Interviewer: The target is the antitoxin Xre/MbcA/ParS-like toxin-binding domain-containing protein from the Parcubacteria group.

Target sequence: MALYLSVRTIMQKNRELLDLLDPLEDVLSFDLTAHLLGVSREQLFKYDALSEDIPSHVEARVRFLNAVCGYLLGAYNDDGIRAWFLRKRVQLDNKSPAGVLSGEWNPDDAKPRAVLKLARQLIS

Starting nanobody: QVQLVESGGGLVQPGGRLRLSCAASGFPSKIYFVQWYRQSPGTERELVAAIFLKSGFIDYGDSVKGRFTISRDNAKTTVYLEMNSLKPEDTATYYCSAFAGGRTYWGRGTQVTVSS

In silico complex, binder last:
């Protein structure tokens, strides 16, 4: 009983996360999405196929990126959003948002927070 | 017709609590996120909190983090702001806004006054 409920809950969570992940891949491309999430192409394929669970730190990054992209939708189309992630910014010590959001990062870190604030400023 | 209706404002003593509501209706497209802003006379509008309705991601202004909580109902038609440990500097008109279909919509605001 408890095992069956746990499996059902995990599958529902993974499907909810795919509903967030798929639009990111459509807007940002597969390769930029993998970079921002800090995962390999092979790992991202496994998440898309539901063949592996999405770890909690990757889930947090998916939710964060959805928020950043959500802010950007007020000002940019898909091409503009991708360019926005690649453009270097004085506010980010001359790094791009994609450069800040590389390797090991958490949504609550100072530099990722600065990326979110830059995107938010476009709608306020 | 699109409506955002704030409620729950009022007069409260320092250290008190209030719960604001923002009820959304008549939107022709899905609401992506809802924000609470506040403004006092003679100041610039300040972000209080935002919630992204699909992902559940929450974004707080620095001045309220840890004291205020934004949330939503299961139907995602009402967004709440729980305000705890209220201070006189929280006195302001509180506005909700919603981003939908590439546009930002604003409510009329609700007054919160924190005074002894």
């Amino acid at each position: 009983m408890a095992l069956y409920l746990s499996v059902r809950t995990i599958m529902q969570k993974n499907r909810e996360l795919l509903d967030l992940l798929d639009p990111l891949e459509d807007v940002l491309s597969f390769d930029l999405t993998a970079h921002l999430l800090g995962v390999s192409r092979e790992q991202l394929f496994k998440y898309d196929a539901l063949s592996e669970d999405i770890p909690s730190h990757v889930e947090a990054r998916v939710r964060f990126l959805n928020a950043v992209c959500g802010y950007l939708l007020g000002a940019y189309n898909d091409d503009g959003i991708r360019a926005w992630f690649l453009r270097k910014r004085v506010q980010l010590d001359n790094k791009s948002p994609a450069g800040v959001l590389s390797g090991e990062w958490n949504p609550d870190d100072a530099k990722p927070r600065a990326v979110l604030k830059l995107a938010r400023q476009l709608i306020s | 017709q699109v409506q955002l209706v704030e409620s729950g404002g009022g007069l409260v003593q320092p250290g008190g609590r209030l719960r604001l509501s923002c009820a959304a209706s008549g939107f022709p497209s899905k609401i992506y996120f809802v924000q609470w802003y506040r403004q006092s006379p003679g100041t610039e509008r300040e972000l209080v909190a935002a919630i992204f309705l699909k992902s559940g991601f929450i974004d707080y202004g620095d001045s309220v983090k840890g004291r205020f909580t934004i949330s939503r109902d299961n139907a995602k038609t009402t967004v709440y702001l729980e305000m705890n440990s209220l201070k006189p500097e929280d006195t302001a008109t509180y506005y909700c806004s919603a981003f939908a279909g590439g546009r930002t919509y604003w409510g009329r605001g609700t007054q919160v006054t924190v005074s002894s």

Designer: Every structure here, and every verdict on whether binding rises, falls or holds, is computed rather than measured.

Interviewer: Numbering straight along each chain, the first mutant is Ala100 to Ser, at a CDR3 position in the binder with no steady target contact. Is it predicted to bind worse?

Designer: No, about equally, so the starting design remains the incumbent, our best so far. Serine makes no lasting contact either, which probably leaves its hydroxyl little to contribute.

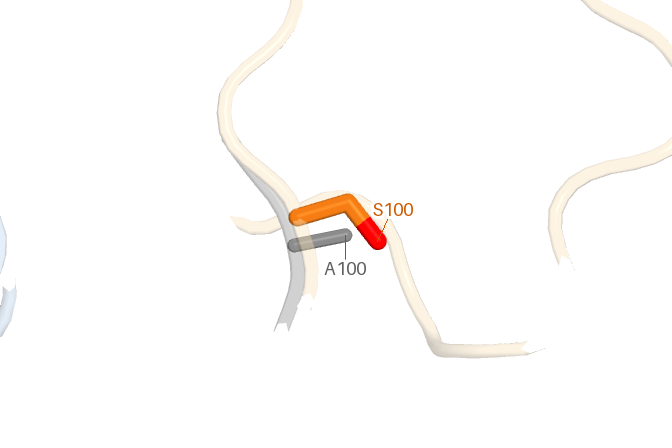
Ala100 to Ser, with the old side chain gray and the new one orange; target residues, blue in close-ups, are too distant to appear. Each close-up shows one of several predicted models, with close polar atoms joined by dashes; the text counts only contacts that most of the models share.

Interviewer: The binder's Thr104, also in CDR3, has no regular partner on the target. Could Thr104 to Arg cost some predicted grip?

Designer: Yes, the modelled grip loosens, and threonine stays. The mutant cannot be placed reliably on the target, so its contacts offer no explanation.

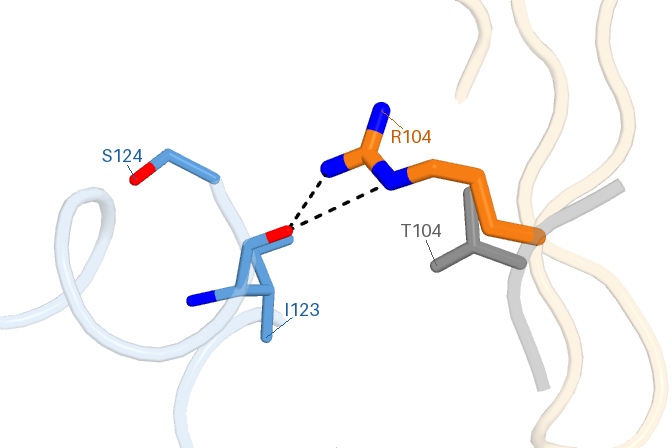
Thr104 to Arg, with target Ile123 and Ser124.

Interviewer: In CDR2, Phe52 rests against the target's Ala67, Gly70 and Tyr71. Would Phe52 to Tyr tighten or loosen the computed grip?

Designer: Loosen it greatly, by prediction, and no dependable bound arrangement emerges. Alanine and glycine make a shallow patch on the target helix that suits a flat, nonpolar ring. An added hydroxyl may find neither room nor a hydrogen-bond partner there.

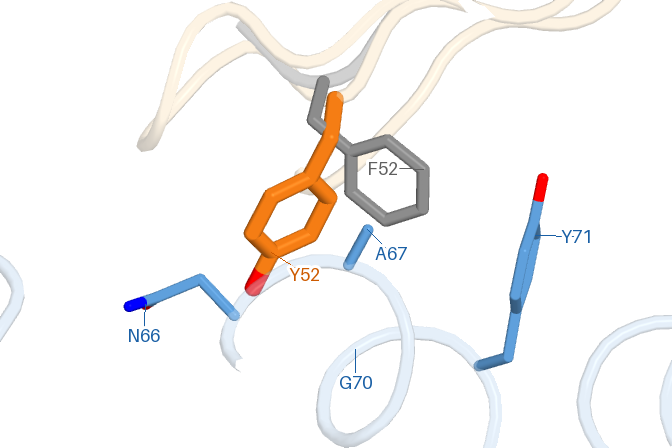
Phe52 to Tyr, overlaid on the earlier pose, with target Asn66, Ala67, Gly70 and Tyr71.

Interviewer: Phe99 in CDR3 covers the target's Leu73 and Gly74. Say whether Phe99 to Lys raises predicted binding.

Designer: It doesn't; computed binding falls steeply, and the binder's placement becomes uncertain. A flexible, charged side chain is probably a poor replacement for a ring on that nonpolar surface.

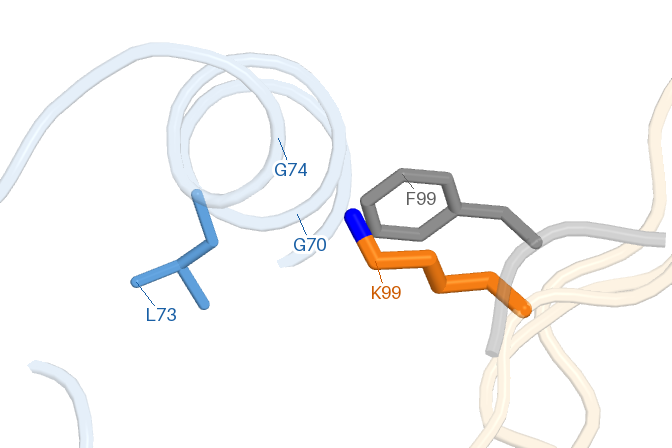
Phe99 to Lys, with target Gly70, Leu73 and Gly74.

Interviewer: The next mutant combines Lys54 to Ala, Ile58 to Leu and Ala100 to Ser. Lys54, in CDR2, lies against the target's Asp19 and Leu20 and hydrogen-bonds to the Asp19 backbone; the other two have no steady contacts. Briefly, how does this change modelled binding?

Designer: It boosts predicted binding, and all three substitutions enter the incumbent. Ala54 only grazes target Leu20, while the binder's Leu58 and Ser100 stay unengaged, so the contacts don't explain the gain. Ser100 alone is about neutral, which points toward the other two, but neither is isolated.

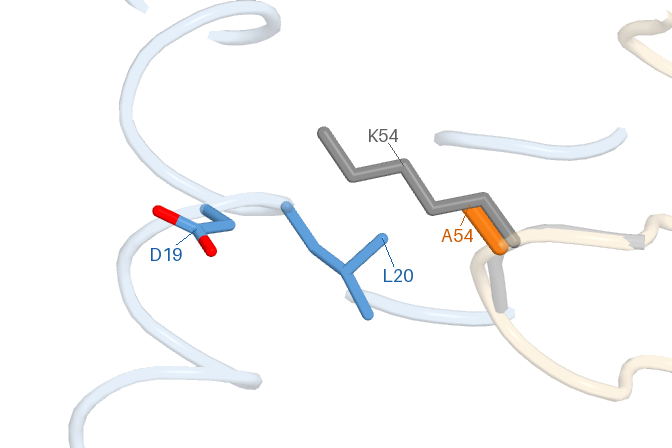
Lys54 to Ala, with target Asp19 and Leu20.

Interviewer: On this new incumbent, Thr104 still has no stable contact. Does Thr104 to Arg render the binder less effective in the predictions?

Designer: Yes, it is expected to bind less effectively, and it is dropped. This time the arginine leans on target Ile123 and hydrogen-bonds to its backbone. Added contacts need not mean a better design, and these don't reveal why arginine loses on both backgrounds.

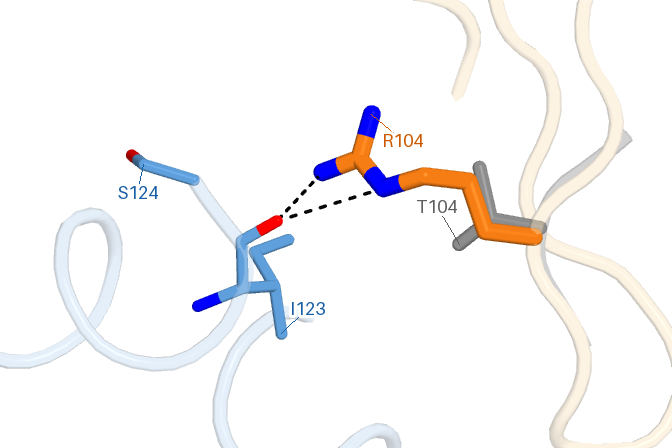
Thr104 to Arg, beside target Ile123 and Ser124.

Interviewer: Back to the binder's Phe52, over target Ala67, Gly70 and Tyr71. Is the Phe52 to Leu mutant expected to bind worse?

Designer: Yes, far worse by prediction, with no trustworthy placement. Leucine is hydrophobic but smaller and branched, so the patch seems to need the ring's shape as well as its nonpolar character.

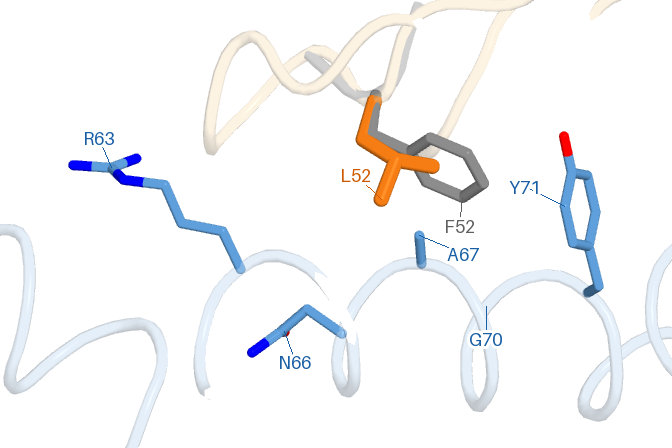
Phe52 to Leu, overlaid on the earlier pose, with target Arg63, Asn66, Ala67, Gly70 and Tyr71.

Interviewer: At that same patch, could Phe52 to Trp cost the binder some of its modelled grip?

Designer: Yes, the predicted grip loosens drastically, and the complex is left ill defined. Tryptophan offers a flat face, but its double ring may be too bulky. Taken with tyrosine and leucine, it suggests a close fit around phenylalanine.

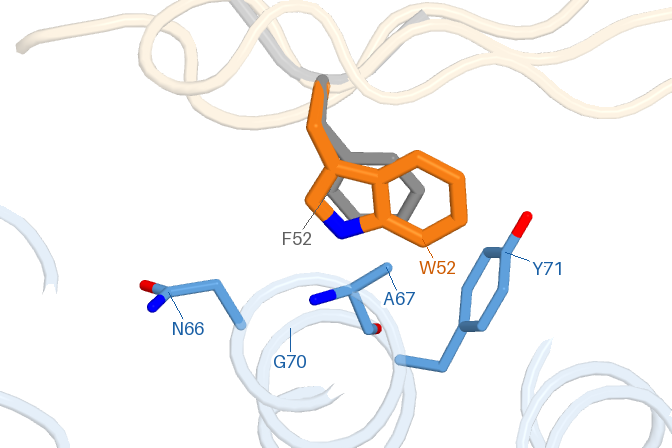
Phe52 to Trp, overlaid on the earlier pose, with target Asn66, Ala67, Gly70 and Tyr71.

Interviewer: Now take Phe33 to Gln, Gln35 to Leu and Ala54 to Arg. In CDR1, Phe33 presses on the target's Tyr71 and Ile123, which Gln35 just brushes; the binder's Ala54 skims target Leu20. Would these tighten or loosen the computed grip?

Designer: Loosen it severely, the prediction says, and none is kept. There is no reliable structure to inspect. Trading a ring for a polar amide against hydrophobic partners is a plausible cause, though the other substitutions may share the blame.

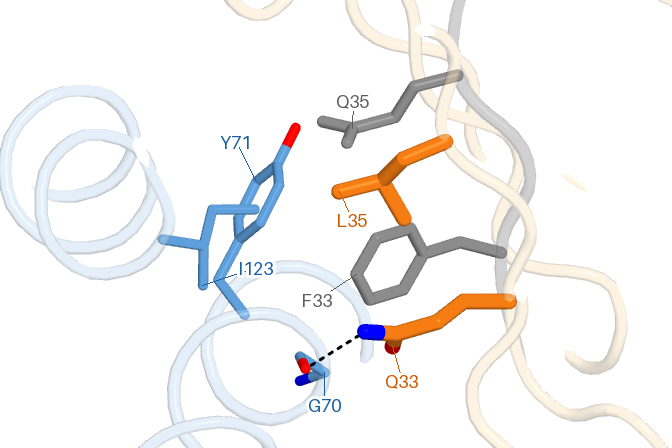
Phe33 to Gln and Gln35 to Leu, with target Gly70, Tyr71 and Ile123.

Interviewer: Consider Phe52 to Ile, Asp59 to Val and Phe99 to Thr. The binder's Phe52 covers target Ala67, Gly70 and Tyr71, and its Phe99 covers target Leu73 and Gly74. Asp59, in CDR2, hydrogen-bonds to target Tyr71 and forms a salt bridge with target Arg120. Say whether this mutant raises predicted binding.

Designer: It doesn't; it lowers computed binding sharply, and the binder finds no convincing position. Two rings and a charge pair vanish together, which likely strips away much of the interface, but their separate costs are unknown.

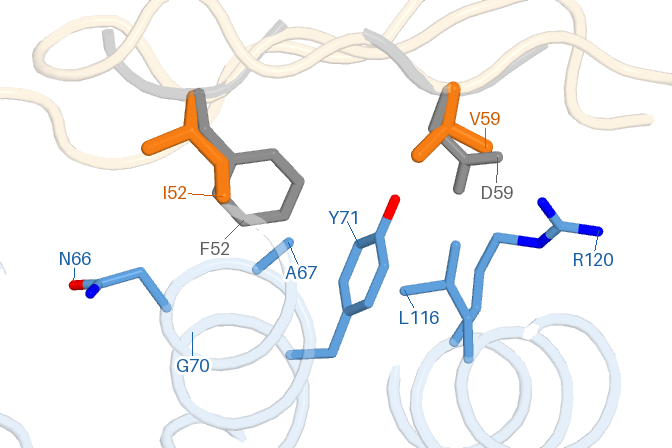
Phe52 to Ile and Asp59 to Val, overlaid on the earlier pose, with target residues including Ala67, Gly70, Tyr71 and Arg120.

Interviewer: Lys30 in CDR1 makes no persistent contact with the target. How does Lys30 to Pro change modelled binding?

Designer: It boosts predicted binding, and Pro30 joins the incumbent. Proline has no steady target contact either. Because it restricts the backbone, it may hold the loop in a useful shape, but that is an inference.

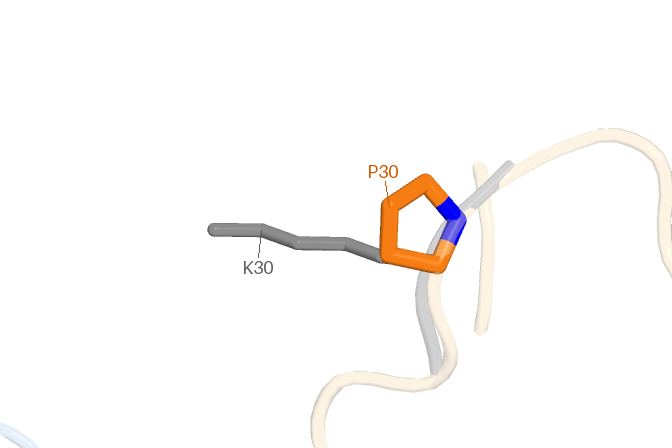
Lys30 to Pro, with no target residue near enough to draw.

Interviewer: Next come Tyr32 to His, Phe33 to Gly and Phe52 to Leu. The binder's Tyr32 meets target Leu73, its Phe33 meets target Tyr71 and Ile123, and its Phe52 meets target Ala67, Gly70 and Tyr71. Does this render the binder less effective in the predictions?

Designer: Yes, far less effective as computed, with no credible bound arrangement. Leu52 is already very damaging alone on an earlier incumbent, and removing the Phe33 ring may compound that. His32 can't be judged separately.

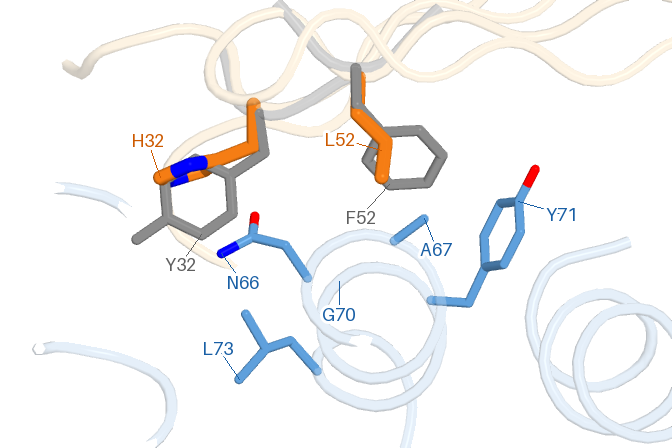
Phe52 to Leu and Tyr32 to His, overlaid on the earlier pose, with target residues including Ala67, Gly70, Tyr71 and Leu73.

Interviewer: The binder's Phe33 spans target Tyr71 and Ile123. Is a mutant with only Phe33 to Leu predicted to bind worse?

Designer: Yes, worse, so phenylalanine stays. In the model, Leu33 keeps target Tyr71 but loses Ile123. The binder's Phe99 picks up that isoleucine while leaving target Leu73 and Gly74, and its Tyr32 also lets go of Leu73. The larger ring apparently helps keep its neighbours seated.

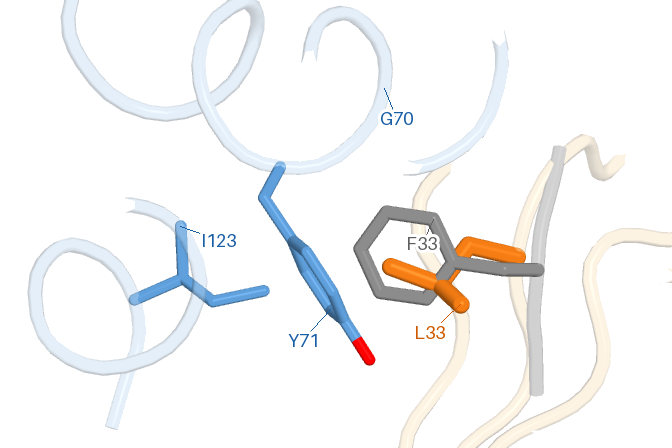
Phe33 to Leu, with target Gly70, Tyr71 and Ile123.

Interviewer: Within CDR2, take Ser55 to Ile, Phe57 to Tyr and Asp59 to Gly. Ser55 touches target Leu20 and Arg63, with a backbone hydrogen bond to the latter. Phe57 nestles against target Arg63, Phe64, Ala67 and Leu116, and Asp59 bonds with target Tyr71 and Arg120. Would the computed grip tighten or loosen?

Designer: Loosen, by a wide predicted margin, and how this mutant would sit is unclear. Losing the salt bridge, crowding position 55 or putting a hydroxyl into a largely nonpolar site could each contribute.

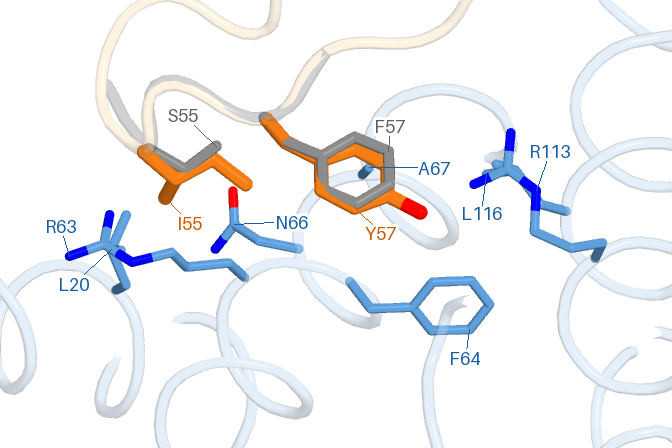
Phe57 to Tyr and Ser55 to Ile, overlaid on the earlier pose, with target residues including Leu20, Arg63, Phe64, Ala67 and Leu116.

Interviewer: Tyr32 in CDR1 lies against the target's Leu73. Say whether Tyr32 to Val raises predicted binding.

Designer: It does, and Val32 goes into the incumbent. Valine only brushes target Gly70, so direct contact doesn't account for the improvement. Perhaps a compact side chain lets the neighbouring rings settle better.

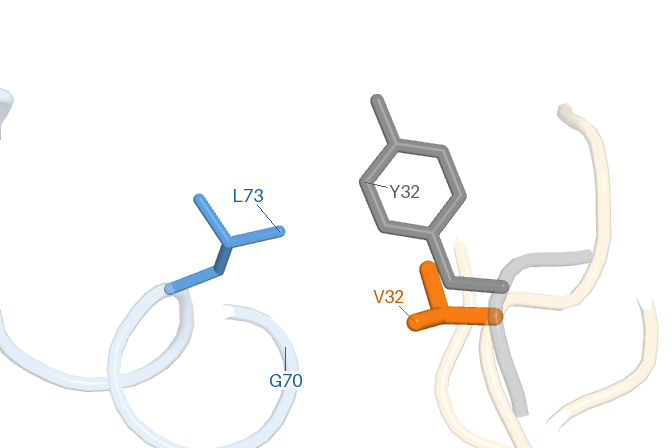
Tyr32 to Val, with target Gly70 and Leu73.

Interviewer: Now combine Val32 to Asn, Phe57 to Tyr and Phe99 to Trp. The binder's Val32 grazes target Gly70, its Phe57 contacts target Arg63, Phe64, Ala67 and Leu116, and its Phe99 covers target Leu73, Gly74 and Ile123. Could this cost some modelled grip?

Designer: Yes, the predicted grip loosens a great deal, and the incumbent stands. Asn32 lightly touches target Gly70 and Leu73, Tyr57 retains the old ring's partners, and the binder's Tyr37 gains contact with target Ser124. Trp99 keeps only target Gly74. That lost hydrophobic packing is a likely contributor, though no substitution is isolated.

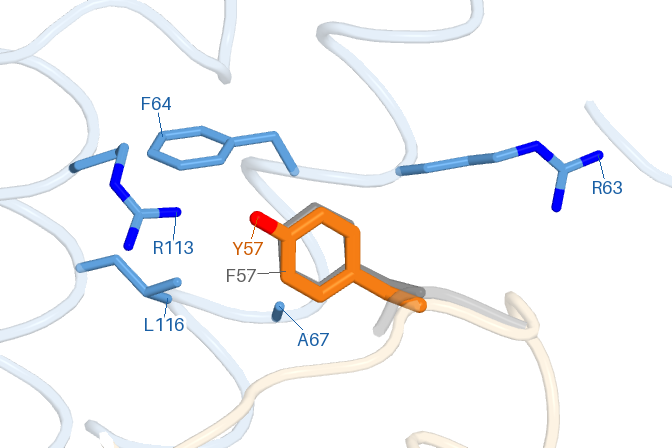
Phe57 to Tyr, with target Arg63, Phe64, Ala67, Arg113 and Leu116.

Interviewer: Which design comes out best overall?

Designer: The one carrying Lys30 to Pro, Tyr32 to Val, Lys54 to Ala, Ile58 to Leu and Ala100 to Ser. It is predicted to bind far better than the start, with a confidently modelled interface.

Its sequence: QVQLVESGGGLVQPGGRLRLSCAASGFPSPIVFVQWYRQSPGTERELVAAIFLASGFLDYGDSVKGRFTISRDNAKTTVYLEMNSLKPEDTATYYCSAFSGGRTYWGRGTQVTVSS

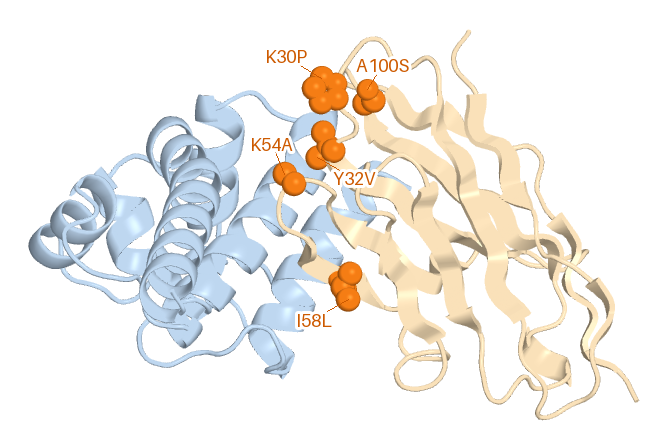
The whole final complex, with the target pale blue, the binder pale orange and side chains that differ from the start as orange spheres.

Interviewer: So what does this target want from a binder?

Designer: The predictions favor phenylalanines laid against its helices. The binder's Phe52 covers target Ala67, Gly70 and Tyr71; its Phe33 spans target Tyr71 and Ile123; and its Phe99 covers target Leu73, Gly74 and Ile123. Its Phe57 sits on target Arg63, Phe64, Ala67 and Leu116, though the evidence for keeping that ring comes only from combined substitutions.

Around that core, the models pair acidic binder residues with basic target ones: Asp59 with target Arg113 and Arg120, plus a hydrogen bond to target Tyr71, and Asp62 with target Lys117. The binder's Leu47 rests on target Arg120, and its small Ser55 fits by target Leu20 and Arg63. Its Lys65 lies near target Arg113, a possible repulsion that remains untested.

The predicted gains come from the binder's periphery: proline at 30, compact valine at 32, and the set of Ala54, Leu58 and Ser100. The predictions disfavor arginine at 104, lysine at 99, leucine at 33, and making the Phe52 side chain smaller, larger or more polar.